Side-chain substitutions in a minibinder for phosphoglycerate mutase

The target is phosphoglycerate mutase from Alphaproteobacteria.

Target sequence: MARITLFRHAKAEYPLAGKDDYNRTLAPRGRRNADRMGRFILENNLIPDLVIVSGAARTRETYDRASVHWPSLPTIFTDSIYEASATTILTAIEAHGGDLQNVMVIGHNPGLAVLLHHLVDSSIAHTDLSHFPTSCVADIVFDAPSISEIDIEAGRLCSFMRVRELRD

Starting binder sequence: GLSLAEQVAAVIARRGLPPIPLANIERALARLSDDDYAQLRALSNPDAVDILASYVNDREDIDGDDDDDNQ

A model of the two together, with the target as the first chain:
Amino acid sequence: MARITLFRHAKAEYPLAGKDDYNRTLAPRGRRNADRMGRFILENNLIPDLVIVSGAARTRETYDRASVHWPSLPTIFTDSIYEASATTILTAIEAHGGDLQNVMVIGHNPGLAVLLHHLVDSSIAHTDLSHFPTSCVADIVFDAPSISEIDIEAGRLCSFMRVRELRD
Amino acid sequence: GLSLAEQVAAVIARRGLPPIPLANIERALARLSDDDYAQLRALSNPDAVDILASYVNDREDIDGDDDDDNQ
Repeated sequence: MARITLFRHAKAEYPLAGKDDYNRTLAPRGRRNADRMGRFILENNLIPDLVIVSGAARTRETYDRASVHWPSLPTIFTDSIYEASATTILTAIEAHGGDLQNVMVIGHNPGLAVLLHHLVDSSIAHTDLSHFPTSCVADIVFDAPSISEIDIEAGRLCSFMRVRELRD
Repeated sequence: GLSLAEQVAAVIARRGLPPIPLANIERALARLSDDDYAQLRALSNPDAVDILASYVNDREDIDGDDDDDNQ
């Protein structure tokens, strides 16, 4: 079954005047929470076939901290999903991972939250999807053999984990 | 009716988060593309405003993070 995992970057430092947004790094709490969520991903068998990571510092650092204990896996860093819309993120997933089963994106709101709403079958979803905070992980499963064959809006939300819900 | 920025401000207030000046909300909203807005319009208005409130809060609030559940 095909699987998309949406992983919003961890808490970043406050934006400072004269500093560009692209290079804004994680706050100390964000670094800890990225590690905590990375362990949740490993322990719950959510390690993907491919990770697509926005080129921004905060998304790269989220990946670096979360993946400390993961096995090596194909990873793409791309500016194409830096603060991108849901359509652009989905296009990147299909372009890079269309033949794969399990693809993770580490990216930004609002694009990730909007994409989540479009992927999940609303007739069976009971979770409030509009609150997708930093470090949050959403895991959506489709009745399809690969990413390129998924039926949009037919996904089942299998995991929706906020940092506040972690038991570690 | 309320402008989009005012609707976002109302959601932030209902969540019990520190208020963000309306001009700052407007600035954060202005960064979004036409494609972002087209896709937000495909959602229900409450869902779209909730998503935008989380986005705005992350960009404009020093002390607010909606995942701040320190154990």

All structures and binding effects described here are computed, and none has been measured.

The first round tests Asp35His, which is predicted to come out behind the starting design. In binder helix 3, Asp35 rests against target Ser85 and hydrogen-bonds to it. With histidine there, the binder cannot be placed reliably, so we can only suspect that the ring fits this small polar site poorly. The start remains the running best.

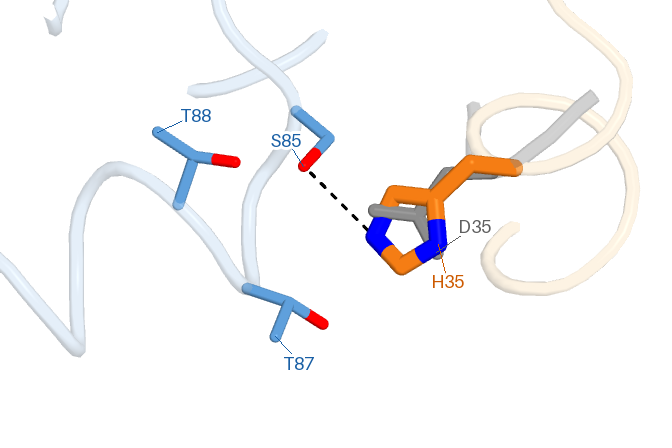
Asp35His near target Ser85, Thr87 and Thr88, with the old side chain gray, the new one orange and target residues blue. Only one of the repeated predictions is pictured each time, with dashes for its possible hydrogen bonds; the description keeps to bonds found in a majority of the models.

Round two brings Asp69Ala, and its predicted effect on binding is strongly favorable. Asp69, in the binder's acidic tail, only grazes target Arg29 and Val163, whereas Ala69 hydrogen-bonds through its backbone to target Arg164. Elsewhere, binder Asp58 gains a salt bridge to target Arg24 and the backbone of binder Gly64 reaches target Lys11. Shedding a poorly paired charge may let the tail settle better. This design becomes the running best.

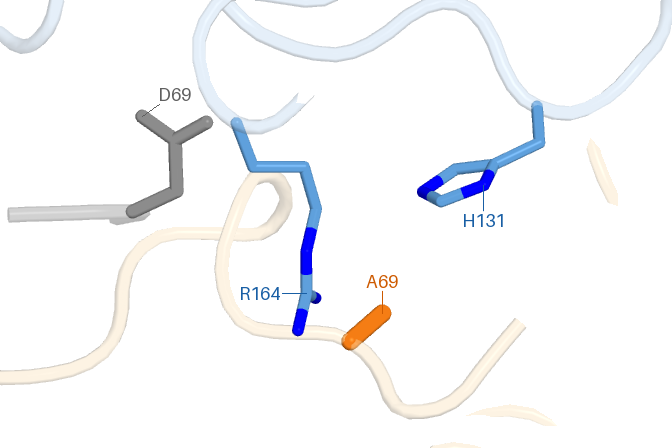
Asp69Ala near target His131 and Arg164, with the old binder laid onto the new pose.

With Asp66His applied in round three, predicted binding is reduced. Binder Asp66 forms a salt bridge with target Arg8, lies against Pro133 and makes hydrogen bonds with His131 and Thr134. Histidine holds no steady contact, which suggests that the carboxylate is what fastens this stretch of tail. Asp66 stays.

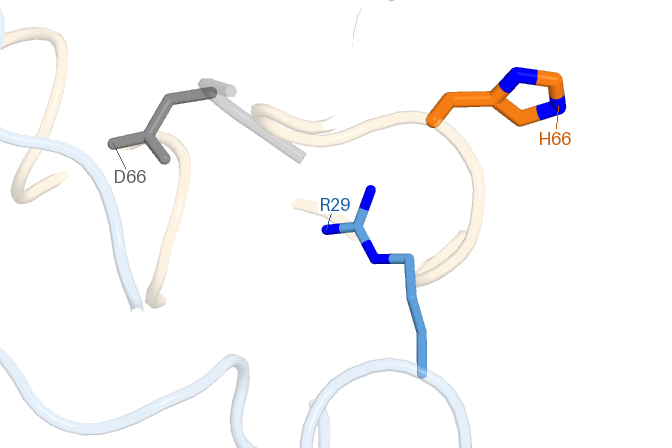
Asp66His near target Arg29, with the old binder laid onto the new pose.

Following Asp63Gly in round four, the target is expected to be bound better than by the running best. Asp63, in the binder's tail, has no stable partner, and glycine merely brushes target Tyr14. The benefit may be indirect, from lower charge or a freer backbone, as binder Asp58 adds a salt bridge to target Arg58 and a backbone hydrogen bond to target Arg24. Gly63 is carried forward with Ala69.

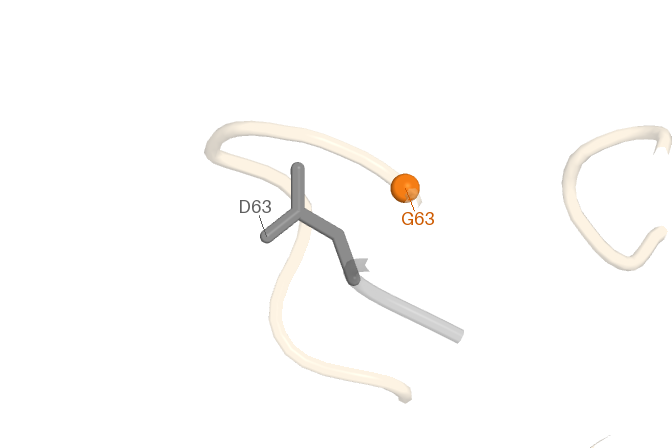
Asp63Gly, with no target residue close enough to be drawn.

When Gly64Thr is tested in round five, it is predicted to fall far behind the running best. Neither tail residue makes much contact: glycine skims target Tyr14, and threonine skims target Lys11 and Arg29. However, binder Ser54 loses its hydrogen bonds to target Arg8 and Asn109. A branched side chain may restrict the tail in a way that disturbs the preceding helix. Gly64 is retained.

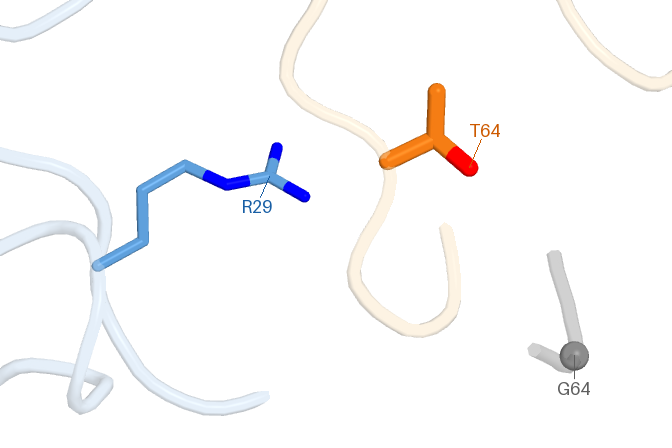
Gly64Thr near target Arg29, with the old binder laid onto the new pose.

For Asp58Gln, in round six, the computed effect is strongly unfavorable. From binder helix 4, Asp58 makes salt bridges with target Arg24 and Arg58. The glutamine variant yields no trustworthy pose, plausibly because a neutral amide cannot balance those arginines. The running best is unchanged.

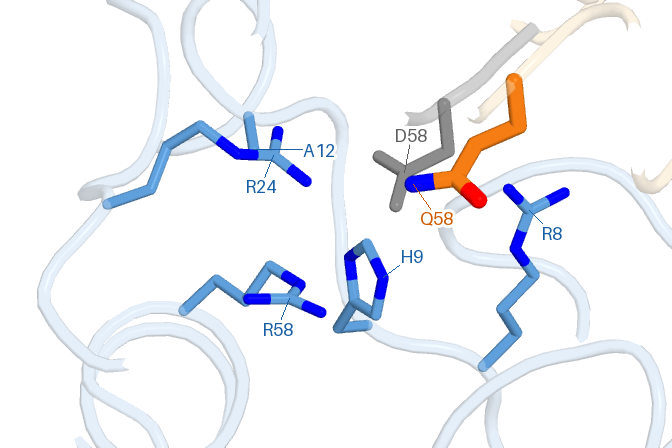
Asp58Gln among target Arg8, His9, Ala12, Arg24 and Arg58.

With Arg59His applied in round seven, binding is expected to weaken. Arg59, also in binder helix 4, forms salt bridges with target Asp21 and Glu83. Histidine reaches the same acids, but only through hydrogen bonds. Being shorter and mostly neutral, it probably complements them less well, and Arg59 is kept.

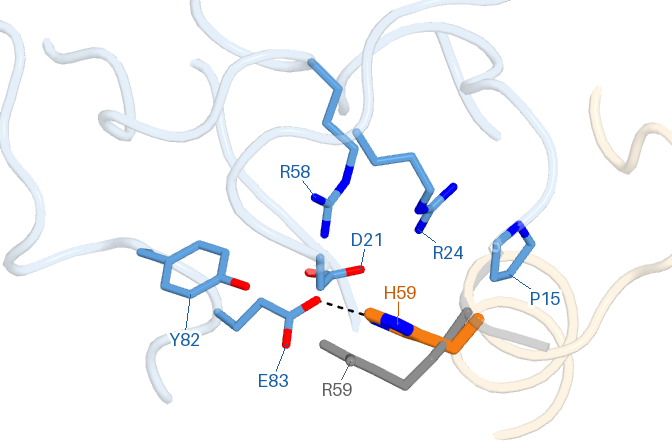
Arg59His with nearby target residues, including Asp21, Arg24, Arg58 and Glu83.

Following Asp61Gly in round eight, the target is predicted to be held better than by the running best. Binder Asp61, just past helix 4, has a salt bridge to target Lys11 and leans on Tyr14, while glycine only grazes target Tyr14 and Pro15. Further along, though, binder Asp67 gains a salt bridge to target Arg29 and contact with Val163. A flexible link that helps seat the tail seems worth more than the local ion pair. Gly61 joins Gly63 and Ala69 in the running best.

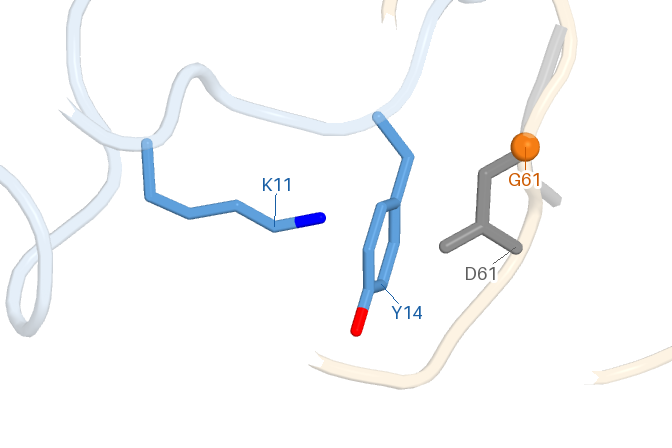
Asp61Gly beside target Lys11 and Tyr14.

Tested in round nine, Gln39Arg is expected to come out far behind the running best. Gln39, in binder helix 3, hydrogen-bonds to target Thr87 and lies against Val114. Arginine keeps the Val114 contact but bonds to target His118 instead, and binder Asp35 and Asp47 lose their hydrogen bonds to target Ser85 and Ser130, respectively. The longer, charged side chain may unsettle the surrounding fit. Gln39 stays.

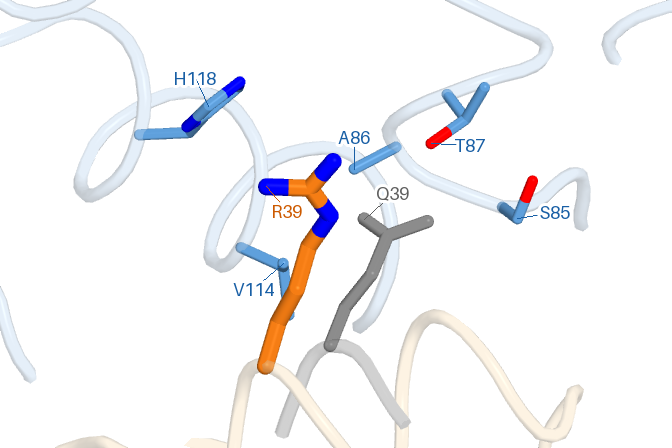
Gln39Arg among target Ser85, Ala86, Thr87, Val114 and His118.

The predicted effect of Ile51Arg, in round ten, is strongly unfavorable. Ile51 projects from binder helix 4 onto a largely nonpolar patch formed by target Pro110, Ala113, Val114 and Ser130. No reliable pose emerges with arginine, most likely because burying a long, charged side chain there is costly. Ile51 is retained.

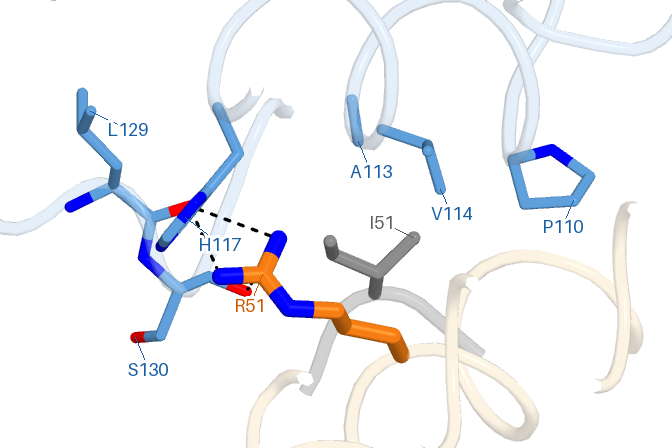
Ile51Arg among target Pro110, Ala113, Val114, His117, Leu129 and Ser130.

With Leu40Tyr applied in round eleven, modelled binding is greatly reduced. Both side chains reach from binder helix 3 to target Val114, and binder Asp65 even gains a salt bridge to target Lys11, so the contacts do not explain the drop. Tyrosine may be too bulky or polar here. Leu40 is kept.

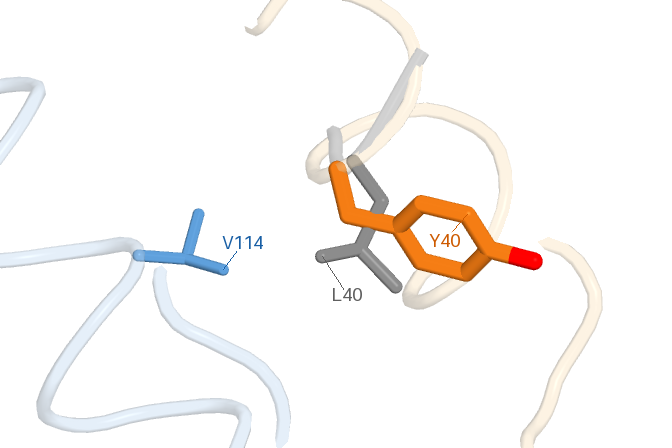
Leu40Tyr beside target Val114.

Following Gly61Asn in round twelve, the target is predicted to be bound far worse than by the running best. Glycine skims target Tyr14 and Pro15, and asparagine does no more with Lys11 and Tyr14. Meanwhile, binder Ser54 and Asp58 lose hydrogen bonds to target Asn109 and Arg24, respectively. Since aspartate and asparagine both trail glycine, small size or backbone freedom is a likelier explanation than charge alone. Gly61 remains.

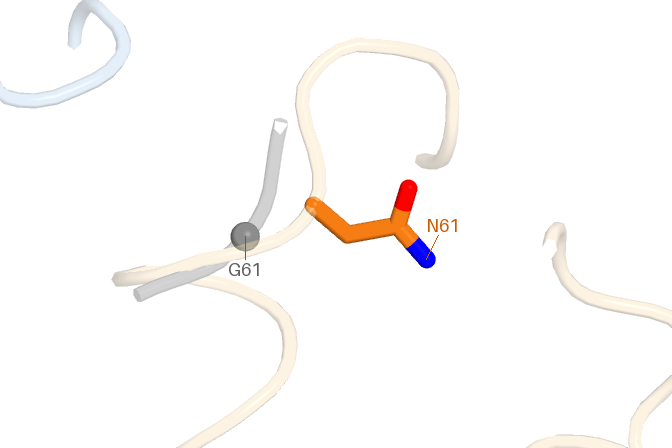
Gly61Asn, with no target residue near enough to be shown.

Round thirteen tests Asp58Gln again, now alongside Gly61, and it is predicted to land far behind the running best. The binder shifts, and glutamine makes a hydrogen bond to target Arg8 in place of aspartate's salt bridges to target Arg24 and Arg58. This strengthens the inference that the site needs negative charge, and Asp58 stays.

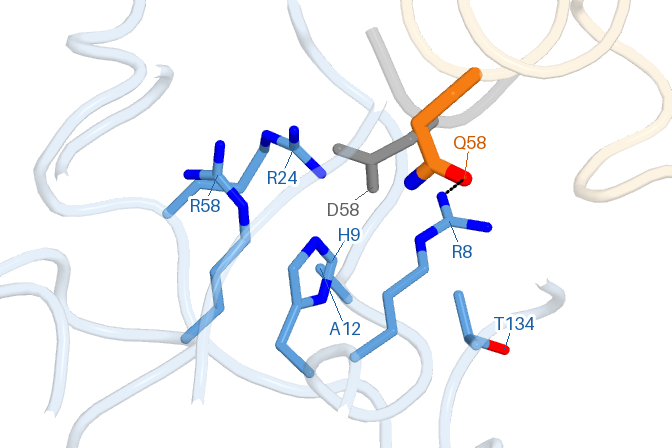
Asp58Gln among target Arg8, His9, Ala12, Arg24, Arg58 and Thr134.

For Asp35Glu, in round fourteen, the computed effect on binding is about nil. Glutamate preserves both the hydrogen bond and the packing with target Ser85. The site apparently accepts a longer acid more readily than a histidine ring. With no clear gain, the running best keeps Asp35.

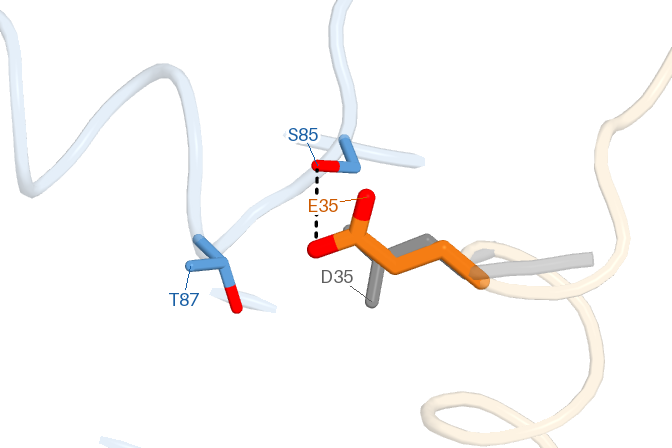
Asp35Glu beside target Ser85 and Thr87.

With Leu32Met applied in round fifteen, predicted binding is sharply reduced. Either residue, in the loop between binder helices 2 and 3, sits against target Pro110. Binder Arg59 loses its packing with target Asp21 and comes near the like charge of target Arg58, but the local contacts give no clear reason for so large a loss. Leu32 is retained.

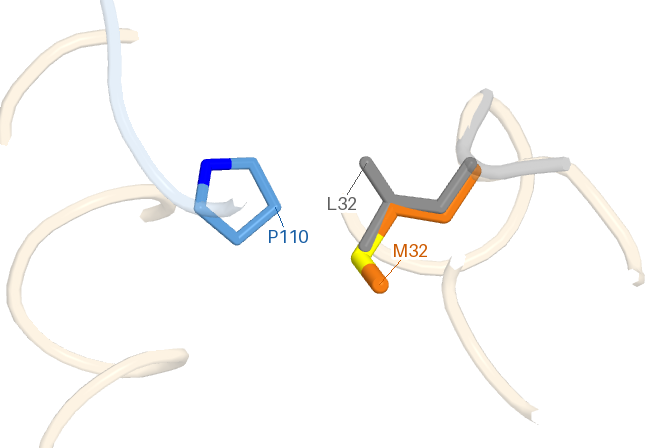
Leu32Met beside target Pro110.

Following Gln71Gly in round sixteen, the target is expected to be bound about as well as by the running best. The binder's terminal glutamine hydrogen-bonds to target Asp128, whereas glycine just brushes target His131. A bond at a presumably mobile chain end seems to contribute little. Gln71 stays.

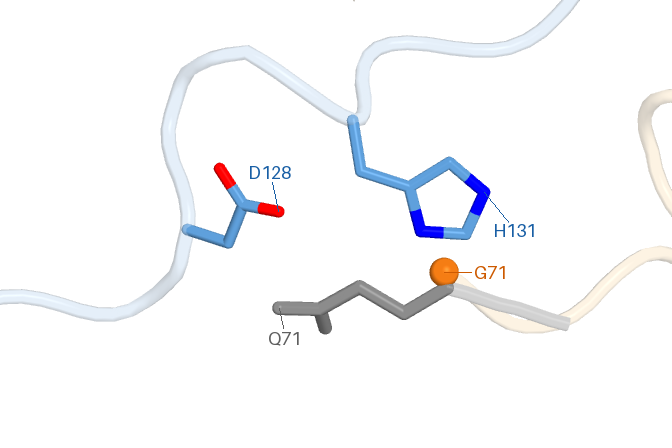
Gln71Gly near target Asp128 and His131.

The best design overall is that of round eight, which carries Asp61Gly, Asp63Gly and Asp69Ala and is predicted to bind far better than the start.

Its sequence is: GLSLAEQVAAVIARRGLPPIPLANIERALARLSDDDYAQLRALSNPDAVDILASYVNDREGIGGDDDDANQ

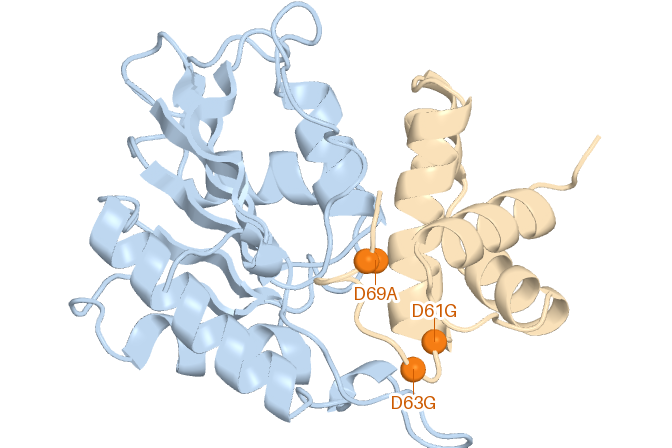
The whole final complex, with the target pale blue, the binder pale orange and the side chains that differ from the start as orange spheres.

Against this target, the predictions favor branched aliphatic side chains at binder positions 32, 40 and 51, covering the patch around target Pro110 and Val114. At its edge they favor an acid at 35 for target Ser85 and glutamine at 39 for target Thr87. Matched charges also appear to carry the interface: binder Asp58 with target Arg24 and Arg58, binder Arg59 with target Asp21 and Glu83, and binder Asp66 with target Arg8.

In the binder's tail, the predictions favor glycine at 61, 63 and 64 and alanine over aspartate at 69, while 71 accepts glutamine or glycine. They argue against neutralizing the charges at 58, 59 and 66, adding side chains to the glycine-rich link, placing histidine at 35 or arginine at 39 or 51, and assuming that methionine at 32 or tyrosine at 40 can stand in for leucine.